A glutamate juts from a short helix on this target, a Gfo/Idh/MocA family oxidoreductase from Thomasclavelia. In the starting design, an antibody Fv, side chains from both the heavy and light chains converged on it. Every structure and outcome here came from computational prediction, and none was measured.

Target sequence: MFRYGILSTASIIDRFIAGIRESQDSYVQAIASRNLETAKKAAKRLNIENYYCSYGELLCANNIDIVYIPTINSQHYENCKKALKHHKHVIVEKTFALTVLEAKELFTLAKKIIVF

Starting design: VH: DVQLQESGPSLVKPSQTLSLTCSVTGDSISDWPWSWIRKFPGNRLEYMGYVSDSGNTLYNPSLKSRISITRDTSKNQYYLDLNSVTTEDTATYYCANGSLAYWGQGTLVTVSA VL: DIVLTQSPATLSVTPGNSVSLSCRASQSIRTNLHWYQQKSHESPRLLIKAASTRLSGIPSRFSGSGSGTDFTLSINSVETEDFGMYFCQQNKKKPLTFGGGTKLEIK

Modelled complex:
């Protein structure tokens, strides 16, 4: 049973979460936002039991196997790197705006990144 | 590698504030949540609370009115303040990262007249 | 709060024998149960996360099992270095809570 953490409250996550819930081997463990009320509202709207008011809380949690990151920008590059350092599998949307050095660093850390 | 080290007084008088520092090396404290845990005589562990990477805090309700966890990102340190201590607050205090995978060595704080 | 009840409180064993330590949760925590070892004068060491996932560097004689409310830490062929305290810990719901511990001692 794979436990997903969602690292955003943007509306594009709805399709991804619906896909997880069609699976028999996965569920959404938690969602995070940098704002507590935003995370709480998203968790309620999406029927997710756990929410965090910081990305670092989700990324270090021992009860999450896979982290979904809807977009990669300079901030989400750092979150992707942090998730990999904590041995999470990472699923990212298209990797916009990565430098060659950033891409090399992620490949060095990662054995498993899935990019949409 | 992440390393954590507690520091502060080993003896505190009842009714005073217990103040401890956790110094972190090997990672930036602004990136992660950081925790305080204590172990009482008799080996009971109590999770006290954390400060998150965004500066938010969560405290064990058992300590709610007495506990404060703060941080100084420029020193890469975070702090525990426990107000109005009694002898029942005598314990070994540990700092730890948010996943509780890395712990400091622990510091015994005795509350005694 | 989620209460974790560990049994037995003390377990005496001759090195070479196998043991099982129990942790029971007051409500279902699925697999959000983690096991720690604490030897004398040391800080706690995470052994098993998520009920059954052994951390890198932890000997294969340690294994975890269970889900829901009933969890077991098994140590096959106990070695002298294994004596000490063992704690379970849950992160299903805040605040995080620990079990009361099981002391593993030489018989």
């Amino acid at each position: 049973m794979f436990r997903y953490g969602i690292l955003s409250t943007a509306s594009i996550i709805d399709r991804f979460i619906a896909g997880i819930r069609e699976s028999q081997d996965s569920y959404v463990q938690a969602i995070a936002s940098r704002n507590l009320e935003t995370a709480k509202k998203a968790a309620k709207r999406l029927n997710i039991e756990n929410y965090y008011c910081s990305y670092g809380e989700l990324l270090c949690a021992n009860n999450i196997d896979i982290v979904y990151i809807p977009t990669i920008n300079s901030q989400h590059y750092e979150n992707c790197k942090k998730a990999l350092k904590h041995h999470k599998h990472v699923i990212v949307e298209k990797t916009f705006a990565l430098t060659v050095l950033e891409a090399k660093e992620l490949f060095t850390l990662a054995k498993k990144i899935i990019v949409f | 590698d992440v390393q954590l080290q507690e520091s502060g007084p080993s003896l505190v008088k009842p009714s005073q504030t217990l103040s401890l520092t956790c110094s972190v090396t090997g990672d930036s404290i602004s990136d992660w949540p950081w925790s305080w845990i204590r172990k009482f005589p008799g080996n009971r562990l109590e999770y006290m609370g954390y400060v998150s990477d965004s500066g938010n805090t969560l405290y064990n309700p058992s300590l709610k009115s007495r506990i404060s966890i703060t941080r100084d990102t420029s020193k890469n340190q975070y702090y525990l303040d426990l107000n109005s201590v009694t002898t029942e607050d005598t314990a070994t205090y540990y700092c730890a990262n948010g996943s509780l995978a890395y712990w400091g060595q622990g510091t015994l704080v005795t509350v005694s007249a | 709060d989620i209460v974790l009840t560990q049994s037995p409180a003390t377990l005496s064993v001759t090195p070479g024998n196998s043991v099982s330590l129990s942790c029971r949760a007051s409500q279902s925590i699925r697999t959000n149960l983690h096991w720690y070892q604490q030897k004398s004068h040391e800080s706690p060491r995470l052994l098993i996360k998520a009920a059954s996932t052994r951390l890198s560097g932890i000997p294969s004689r340690f294994s975890g099992s269970g889900s829901g409310t009933d969890f077991t830490l098994s140590i096959n062929s106990v070695e002298t270095e294994d004596f000490g305290m063992y704690f379970c810990q849950q992160n299903k719901k805040k605040p995080l809570t620990f079990g009361g511990g099981t002391k593993l001692e030489i018989k």

Binder residues are labelled heavy or light, and all others belong to the target. Numbering runs sequentially along each chain. Each round edited the best design so far, called the incumbent.

## Round 1: Three larger side chains

The first edits were heavy D31W, heavy S99M and light N91Y. Heavy Asp31 had formed a salt bridge with the target's Lys82, heavy Ser99 had rested on Cys60 and hydrogen-bonded to Asn62, and light Asn91 had made a backbone hydrogen bond to Asn63.

Carrying these edits, the binder was predicted to bind far worse than the incumbent. No reliable pose emerged. Crowding or the lost charge pair could have been responsible.

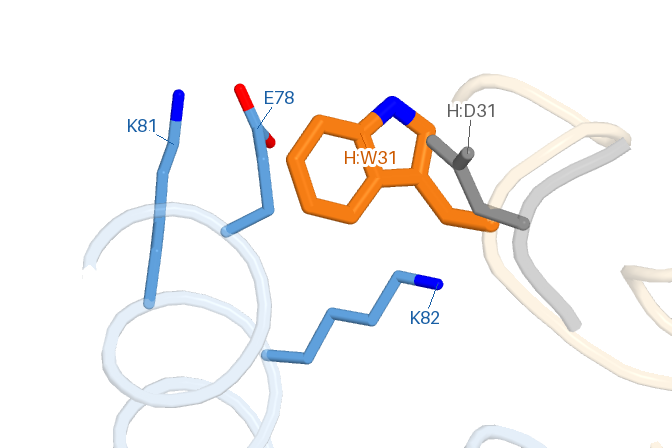
Heavy D31W is shown with the old side chain in gray, the new one in orange, and the target's Glu78, Lys81 and Lys82 in blue. Only one of the repeated predictions is pictured each time, with dashes for its possible hydrogen bonds; some don't hold up in repeat predictions, and the text doesn't count them.

## Round 2: Along the helix

Heavy P33V replaced a proline lying against Gly56, Glu57 and Cys60. Heavy D53Y replaced an aspartate that hydrogen-bonded to Ser54 and the backbone of Gly56.

Under this pair, predicted affinity fell sharply, and the binder's placement became uncertain. A carboxylate suits the exposed backbone amides at the start of a helix, a role tyrosine would probably fill poorly, though either edit could have done the damage.

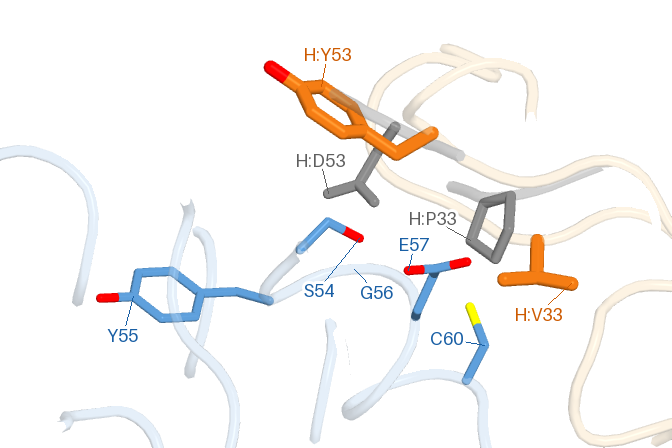
Heavy D53Y and P33V appear beside the target's Ser54, Gly56, Glu57 and Cys60.

## Round 3: Amide to acid

Light N91D put a charge on the residue whose backbone bonded to Asn63.

Predicted binding after this edit was essentially unchanged, and the incumbent stayed. The aspartate only grazed Asn62 and Asn63. Its close match to asparagine in shape may explain why it was tolerated.

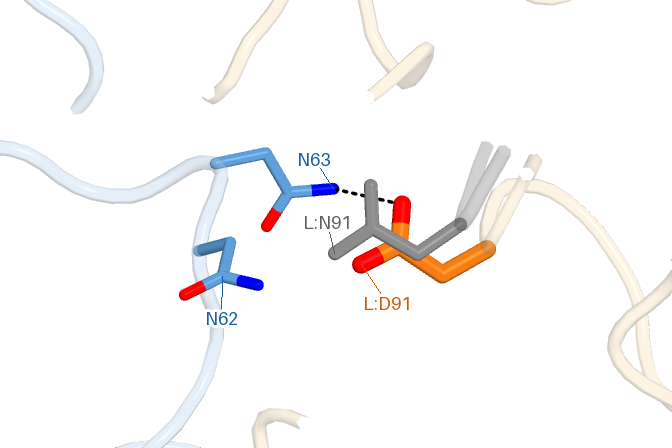
Light N91D is drawn with the target's Asn62 and Asn63.

## Round 4: Around the glutamate

Heavy P33R changed the proline on the helix, while heavy Y50F removed the hydroxyl from a tyrosine that hydrogen-bonded to Glu57.

With both edits, the binder was expected to bind much more weakly, and it had no trustworthy pose. Arginine near glutamate looks attractive, but it may not have fitted the proline's space, and phenylalanine could not supply the tyrosine's hydrogen bond.

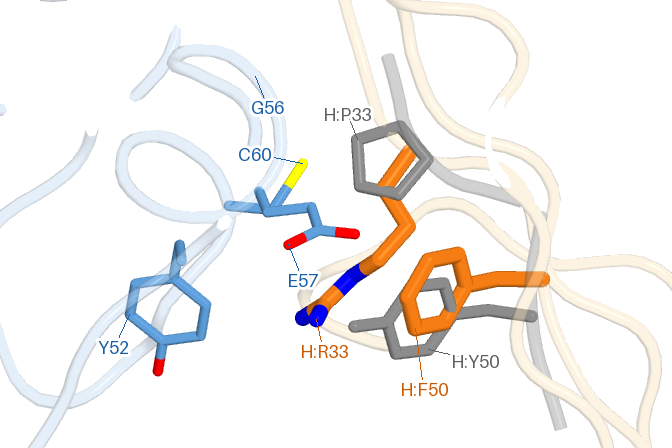
Heavy P33R and Y50F are shown with the target's Tyr52, Gly56, Glu57 and Cys60.

## Round 5: Across the heavy loops

Heavy P33K, Y50W and S99G altered three residues that together covered Gly56, Glu57, Cys60 and Asn62.

Under these edits, computed affinity dropped steeply, leaving no dependable contacts to inspect. Removing a proline and adding a glycine may have loosened the loops, and tryptophan may have crowded Glu57.

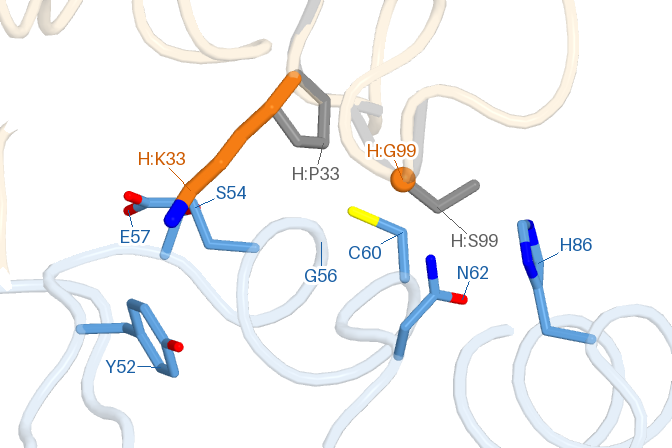
Heavy P33K and S99G are laid onto the earlier pose, near the target's Gly56, Glu57, Cys60 and Asn62.

## Round 6: Serine to asparagine

Heavy S52N lengthened a side chain that had rested against Glu57.

Predicted binding after the edit improved, and this design became the incumbent. Heavy Asn52 hydrogen-bonded to Glu57 and lay against both it and Ser54, while heavy Asn56 eased away from Cys53. The amide's extra reach probably let it donate a bond that serine had not made.

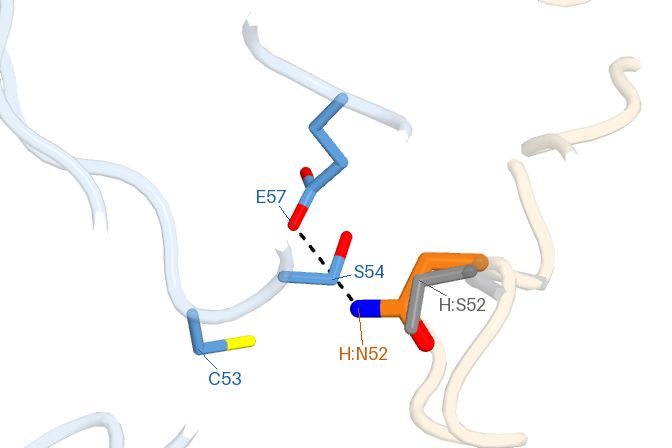
Heavy S52N appears with the target's Cys53, Ser54 and Glu57.

## Round 7: Facing two asparagines

Heavy S99R came with light N32Y and N91G. Heavy Ser99 had contacted Cys60 and Asn62, light Asn32 had hydrogen-bonded to Asn63, and light Asn91 by now only brushed Asn62 and Asn63.

Carrying all three, the binder was modelled as binding far worse and could not be placed with confidence. This target loop may leave too little room for arginine or tyrosine.

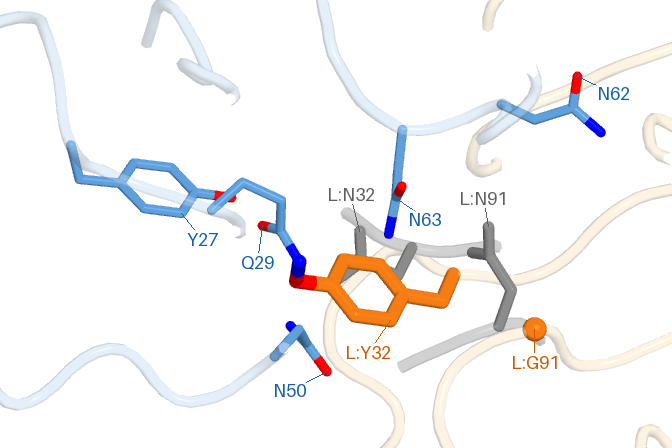
Light N32Y and N91G are drawn with the target's Tyr27, Gln29, Asn62 and Asn63.

## Round 8: Close chemical relatives

This round combined heavy I29V with light N91D and K92R. Heavy Ile29 had no steady target contact, light Asn91 skimmed Asn62 and Asn63, and light Lys92 formed a salt bridge with Glu49.

Under these edits, predicted affinity hardly moved, so none was kept. Light Arg92 preserved the salt bridge, and light Asp91 stayed marginal. A new bridge between heavy Asp27 and the target's Lys85 brought no evident net benefit.

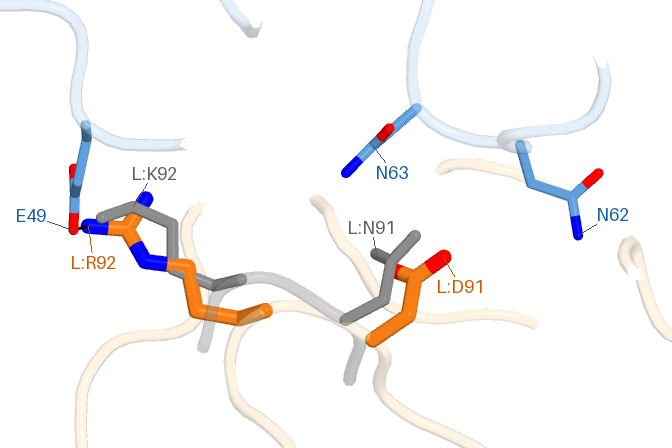
Light K92R and N91D are shown beside the target's Glu49, Asn62 and Asn63.

## Round 9: Two aspartates and an alanine

Heavy D31Y and D53S replaced the acids that engaged Lys82 and the start of the helix, respectively. Light A50L enlarged a residue just within reach of Arg3 and Asn62.

Computed binding after these edits was greatly reduced, with no settled pose. Losing both carboxylates is a plausible cause, although the leucine cannot be excluded.

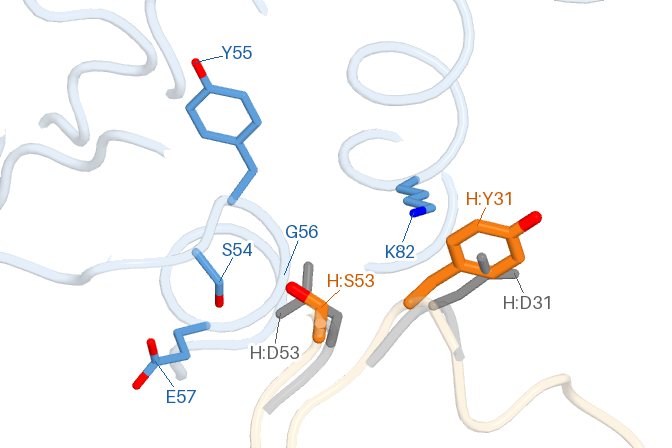
Heavy D31Y and D53S are overlaid on the earlier pose with the target's Ser54, Gly56 and Lys82.

## Round 10: An amide on each chain

Heavy N52L and light N32H replaced hydrogen-bond partners of Glu57 and Asn63, respectively.

Carrying the pair, the binder was predicted to bind much less well, and its position was unresolved. Leucine resembles asparagine in size but offers a carboxylate no hydrogen bond, which may account for part of the loss.

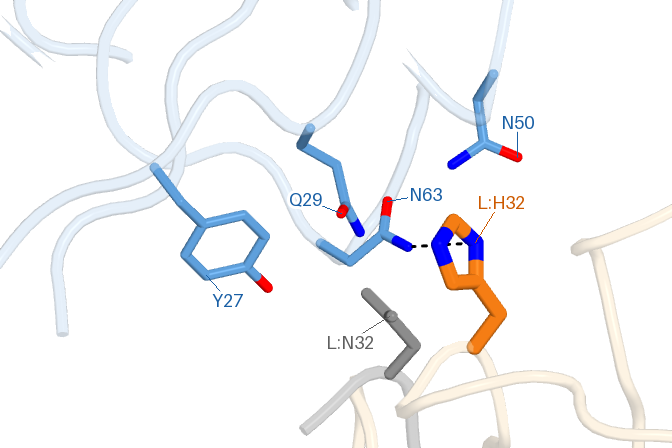
Light N32H appears with the target's Tyr27, Gln29, Asn50 and Asn63.

## Round 11: Serine to glutamine

Heavy S54Q extended a residue that had only fleeting contact with the target's Cys53 and Ser54.

Under this edit, modelled affinity held level, and the incumbent remained. The glutamine lay against the target's Arg34 and Ser54 and hydrogen-bonded to the Arg34 backbone. The cost of pinning down a flexible side chain may have cancelled the gain.

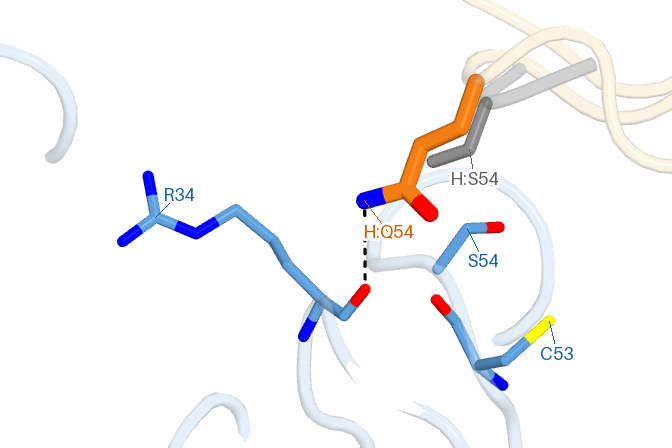
Heavy S54Q is drawn with the target's Arg34, Cys53 and Ser54.

## Round 12: The tryptophan and two others

The edits were heavy W32Q, D53Q and N56V. Heavy Trp32 had spread across Gly56, Leu59, Cys60, Lys82 and His86. Heavy Asp53 had bonded to Ser54 and Gly56, while heavy Asn56 scarcely reached Cys53.

Predicted binding after these changes was far weaker, and no convincing pose was found. Glutamine probably could not replace a broad ring spanning two helices, but that edit was never tested alone.

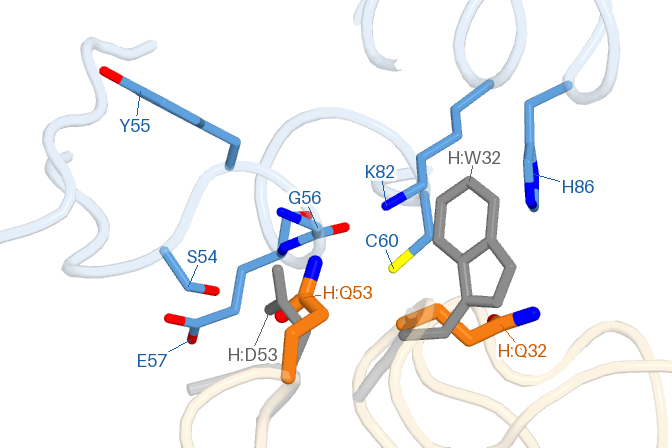
Heavy W32Q and D53Q are laid onto the earlier pose beside the target's Ser54, Gly56, Cys60, Lys82 and His86.

## Round 13: Neighbouring lysines

Light K93Q changed a lysine that grazed Glu49, and light K94W changed one that by now only skirted Tyr51, Tyr52 and Glu57.

With these edits, the binder was expected to bind like the incumbent, which kept its place. Neither new residue held a steady contact, and the lysines had presumably contributed little.

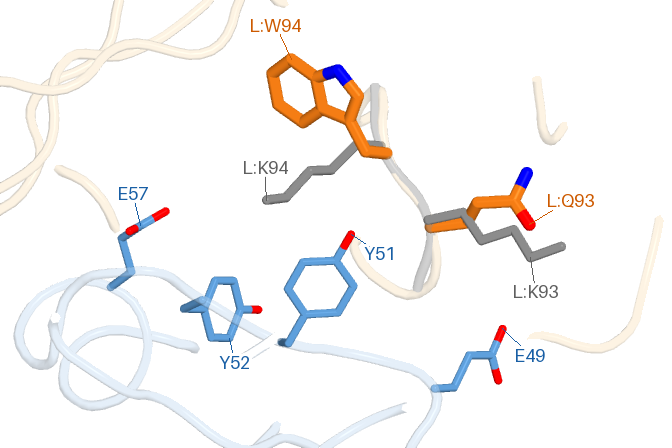
Light K94W and K93Q are shown with the target's Glu49, Tyr51, Tyr52 and Glu57.

## Round 14: Small polar replacements

Heavy N52D and G98S accompanied light T31N. Heavy Asn52 had bonded to Glu57, heavy Gly98 had lightly touched Cys60, and light Thr31 had hydrogen-bonded to Arg3.

Under this trio, predicted affinity plunged, and the pose was unreliable. Heavy Asp52 would put a negative charge beside Glu57, so repulsion is a reasonable suspect, though the other edits may have contributed.

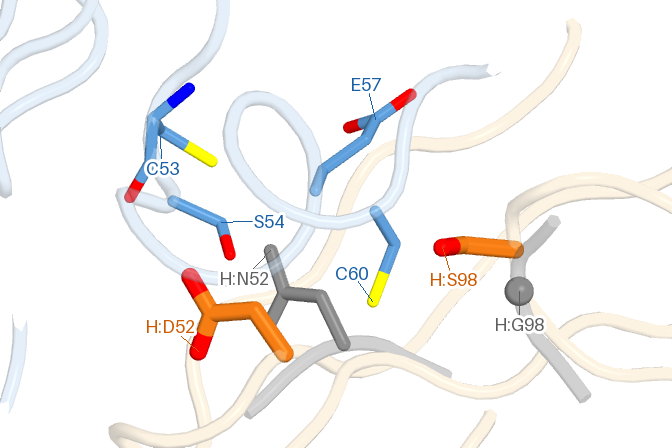
Heavy N52D and G98S appear beside the target's Cys53, Ser54, Glu57 and Cys60.

## Round 15: A pair in the third light loop

Light N91D was paired with light K92N. The old asparagine had brushed Asn62 and Asn63, and the lysine had formed the salt bridge with Glu49.

Computed binding after these edits improved, giving a new incumbent. Light Asp91 settled against Asn63 with a backbone hydrogen bond, and light Asn92 made another backbone bond to Asn50. Light Asn32 traded its bond to Asn63 for bonds to Arg3 and Gln29, while light Thr31 released Arg3 and light Lys49 left Asn62.

Because light N91D had appeared in two neutral rounds, the gain probably needed light K92N, alone or in combination. Giving up the salt bridge may have let the light loops reseat.

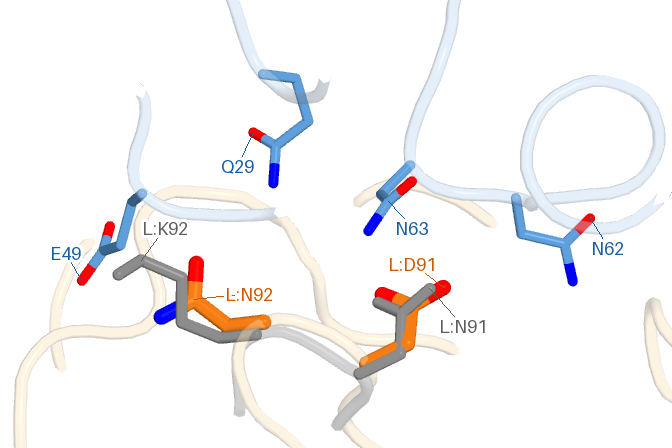
Light N91D and K92N are drawn with the target's Gln29, Glu49, Asn62 and Asn63.

## Round 16: Two acids and a glycine

Heavy D53E and L58D came with light H34G. Heavy Asp53 had bonded to Ser54 and the Gly56 backbone, heavy Leu58 had no lasting target contact, and light His34 had leaned on Asn62.

Carrying these edits, the binder was predicted to bind better and became the incumbent. Heavy Glu53 kept both hydrogen bonds, while heavy Asp58 and light Gly34 made no steady contact. Light Lys49 returned to Asn62, and light Asn32 gained a bond to Tyr27 as it left Asn63. Removing the histidine may have allowed that shift, but the contacts do not reveal which edit helped.

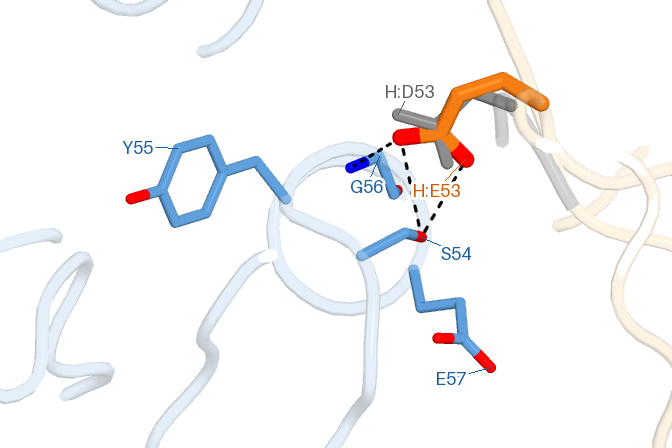
Heavy D53E is shown with the target's Ser54, Tyr55, Gly56 and Glu57.

## What this target wants

The best design came from round 16 and carried heavy S52N, D53E and L58D with light H34G, N91D and K92N. It was predicted to bind far better than the start, with moderate confidence in the modelled interface.

Final design: VH: DVQLQESGPSLVKPSQTLSLTCSVTGDSISDWPWSWIRKFPGNRLEYMGYVNESGNTDYNPSLKSRISITRDTSKNQYYLDLNSVTTEDTATYYCANGSLAYWGQGTLVTVSA VL: DIVLTQSPATLSVTPGNSVSLSCRASQSIRTNLGWYQQKSHESPRLLIKAASTRLSGIPSRFSGSGSGTDFTLSINSVETEDFGMYFCQQDNKKPLTFGGGTKLEIK

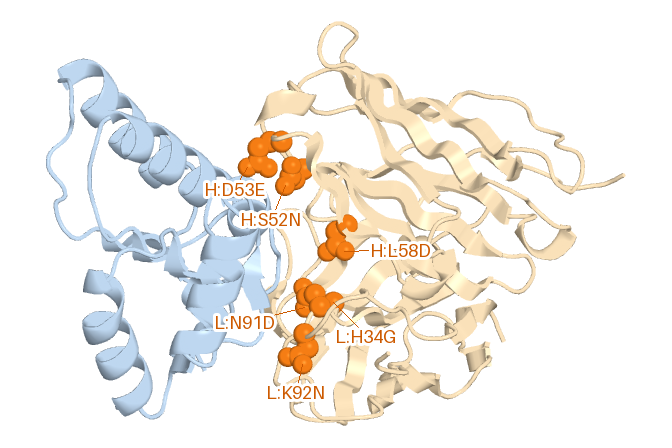
The final complex shows the target in pale blue, the binder in pale orange, and side chains that differ from the start as orange spheres.

The predictions favor a heavy chain fitted closely to the target from Ser54 to Cys60. That meant a broad aromatic at heavy 32, a compact proline at heavy 33, an acid at heavy 53 and a small serine at heavy 99. Glu57 took hydrogen bonds from heavy Tyr50 and heavy Asn52. The asparagine has the clearest support, since it helped as a lone edit, whereas the other preferences rest on contacts and grouped edits.

On the light chain, the predictions favor short polar residues: light Asn32 facing Arg3, Tyr27 and Gln29, and light Asp91 and Asn92 making backbone bonds to the target's Asn63 and Asn50. The salt bridge to Glu49 was dispensable.

They disfavor combinations that put long side chains at heavy 33 or 99, place rings at light 32, remove heavy Trp32 or the acid at heavy 53, or deprive Glu57 of its hydrogen-bond donors.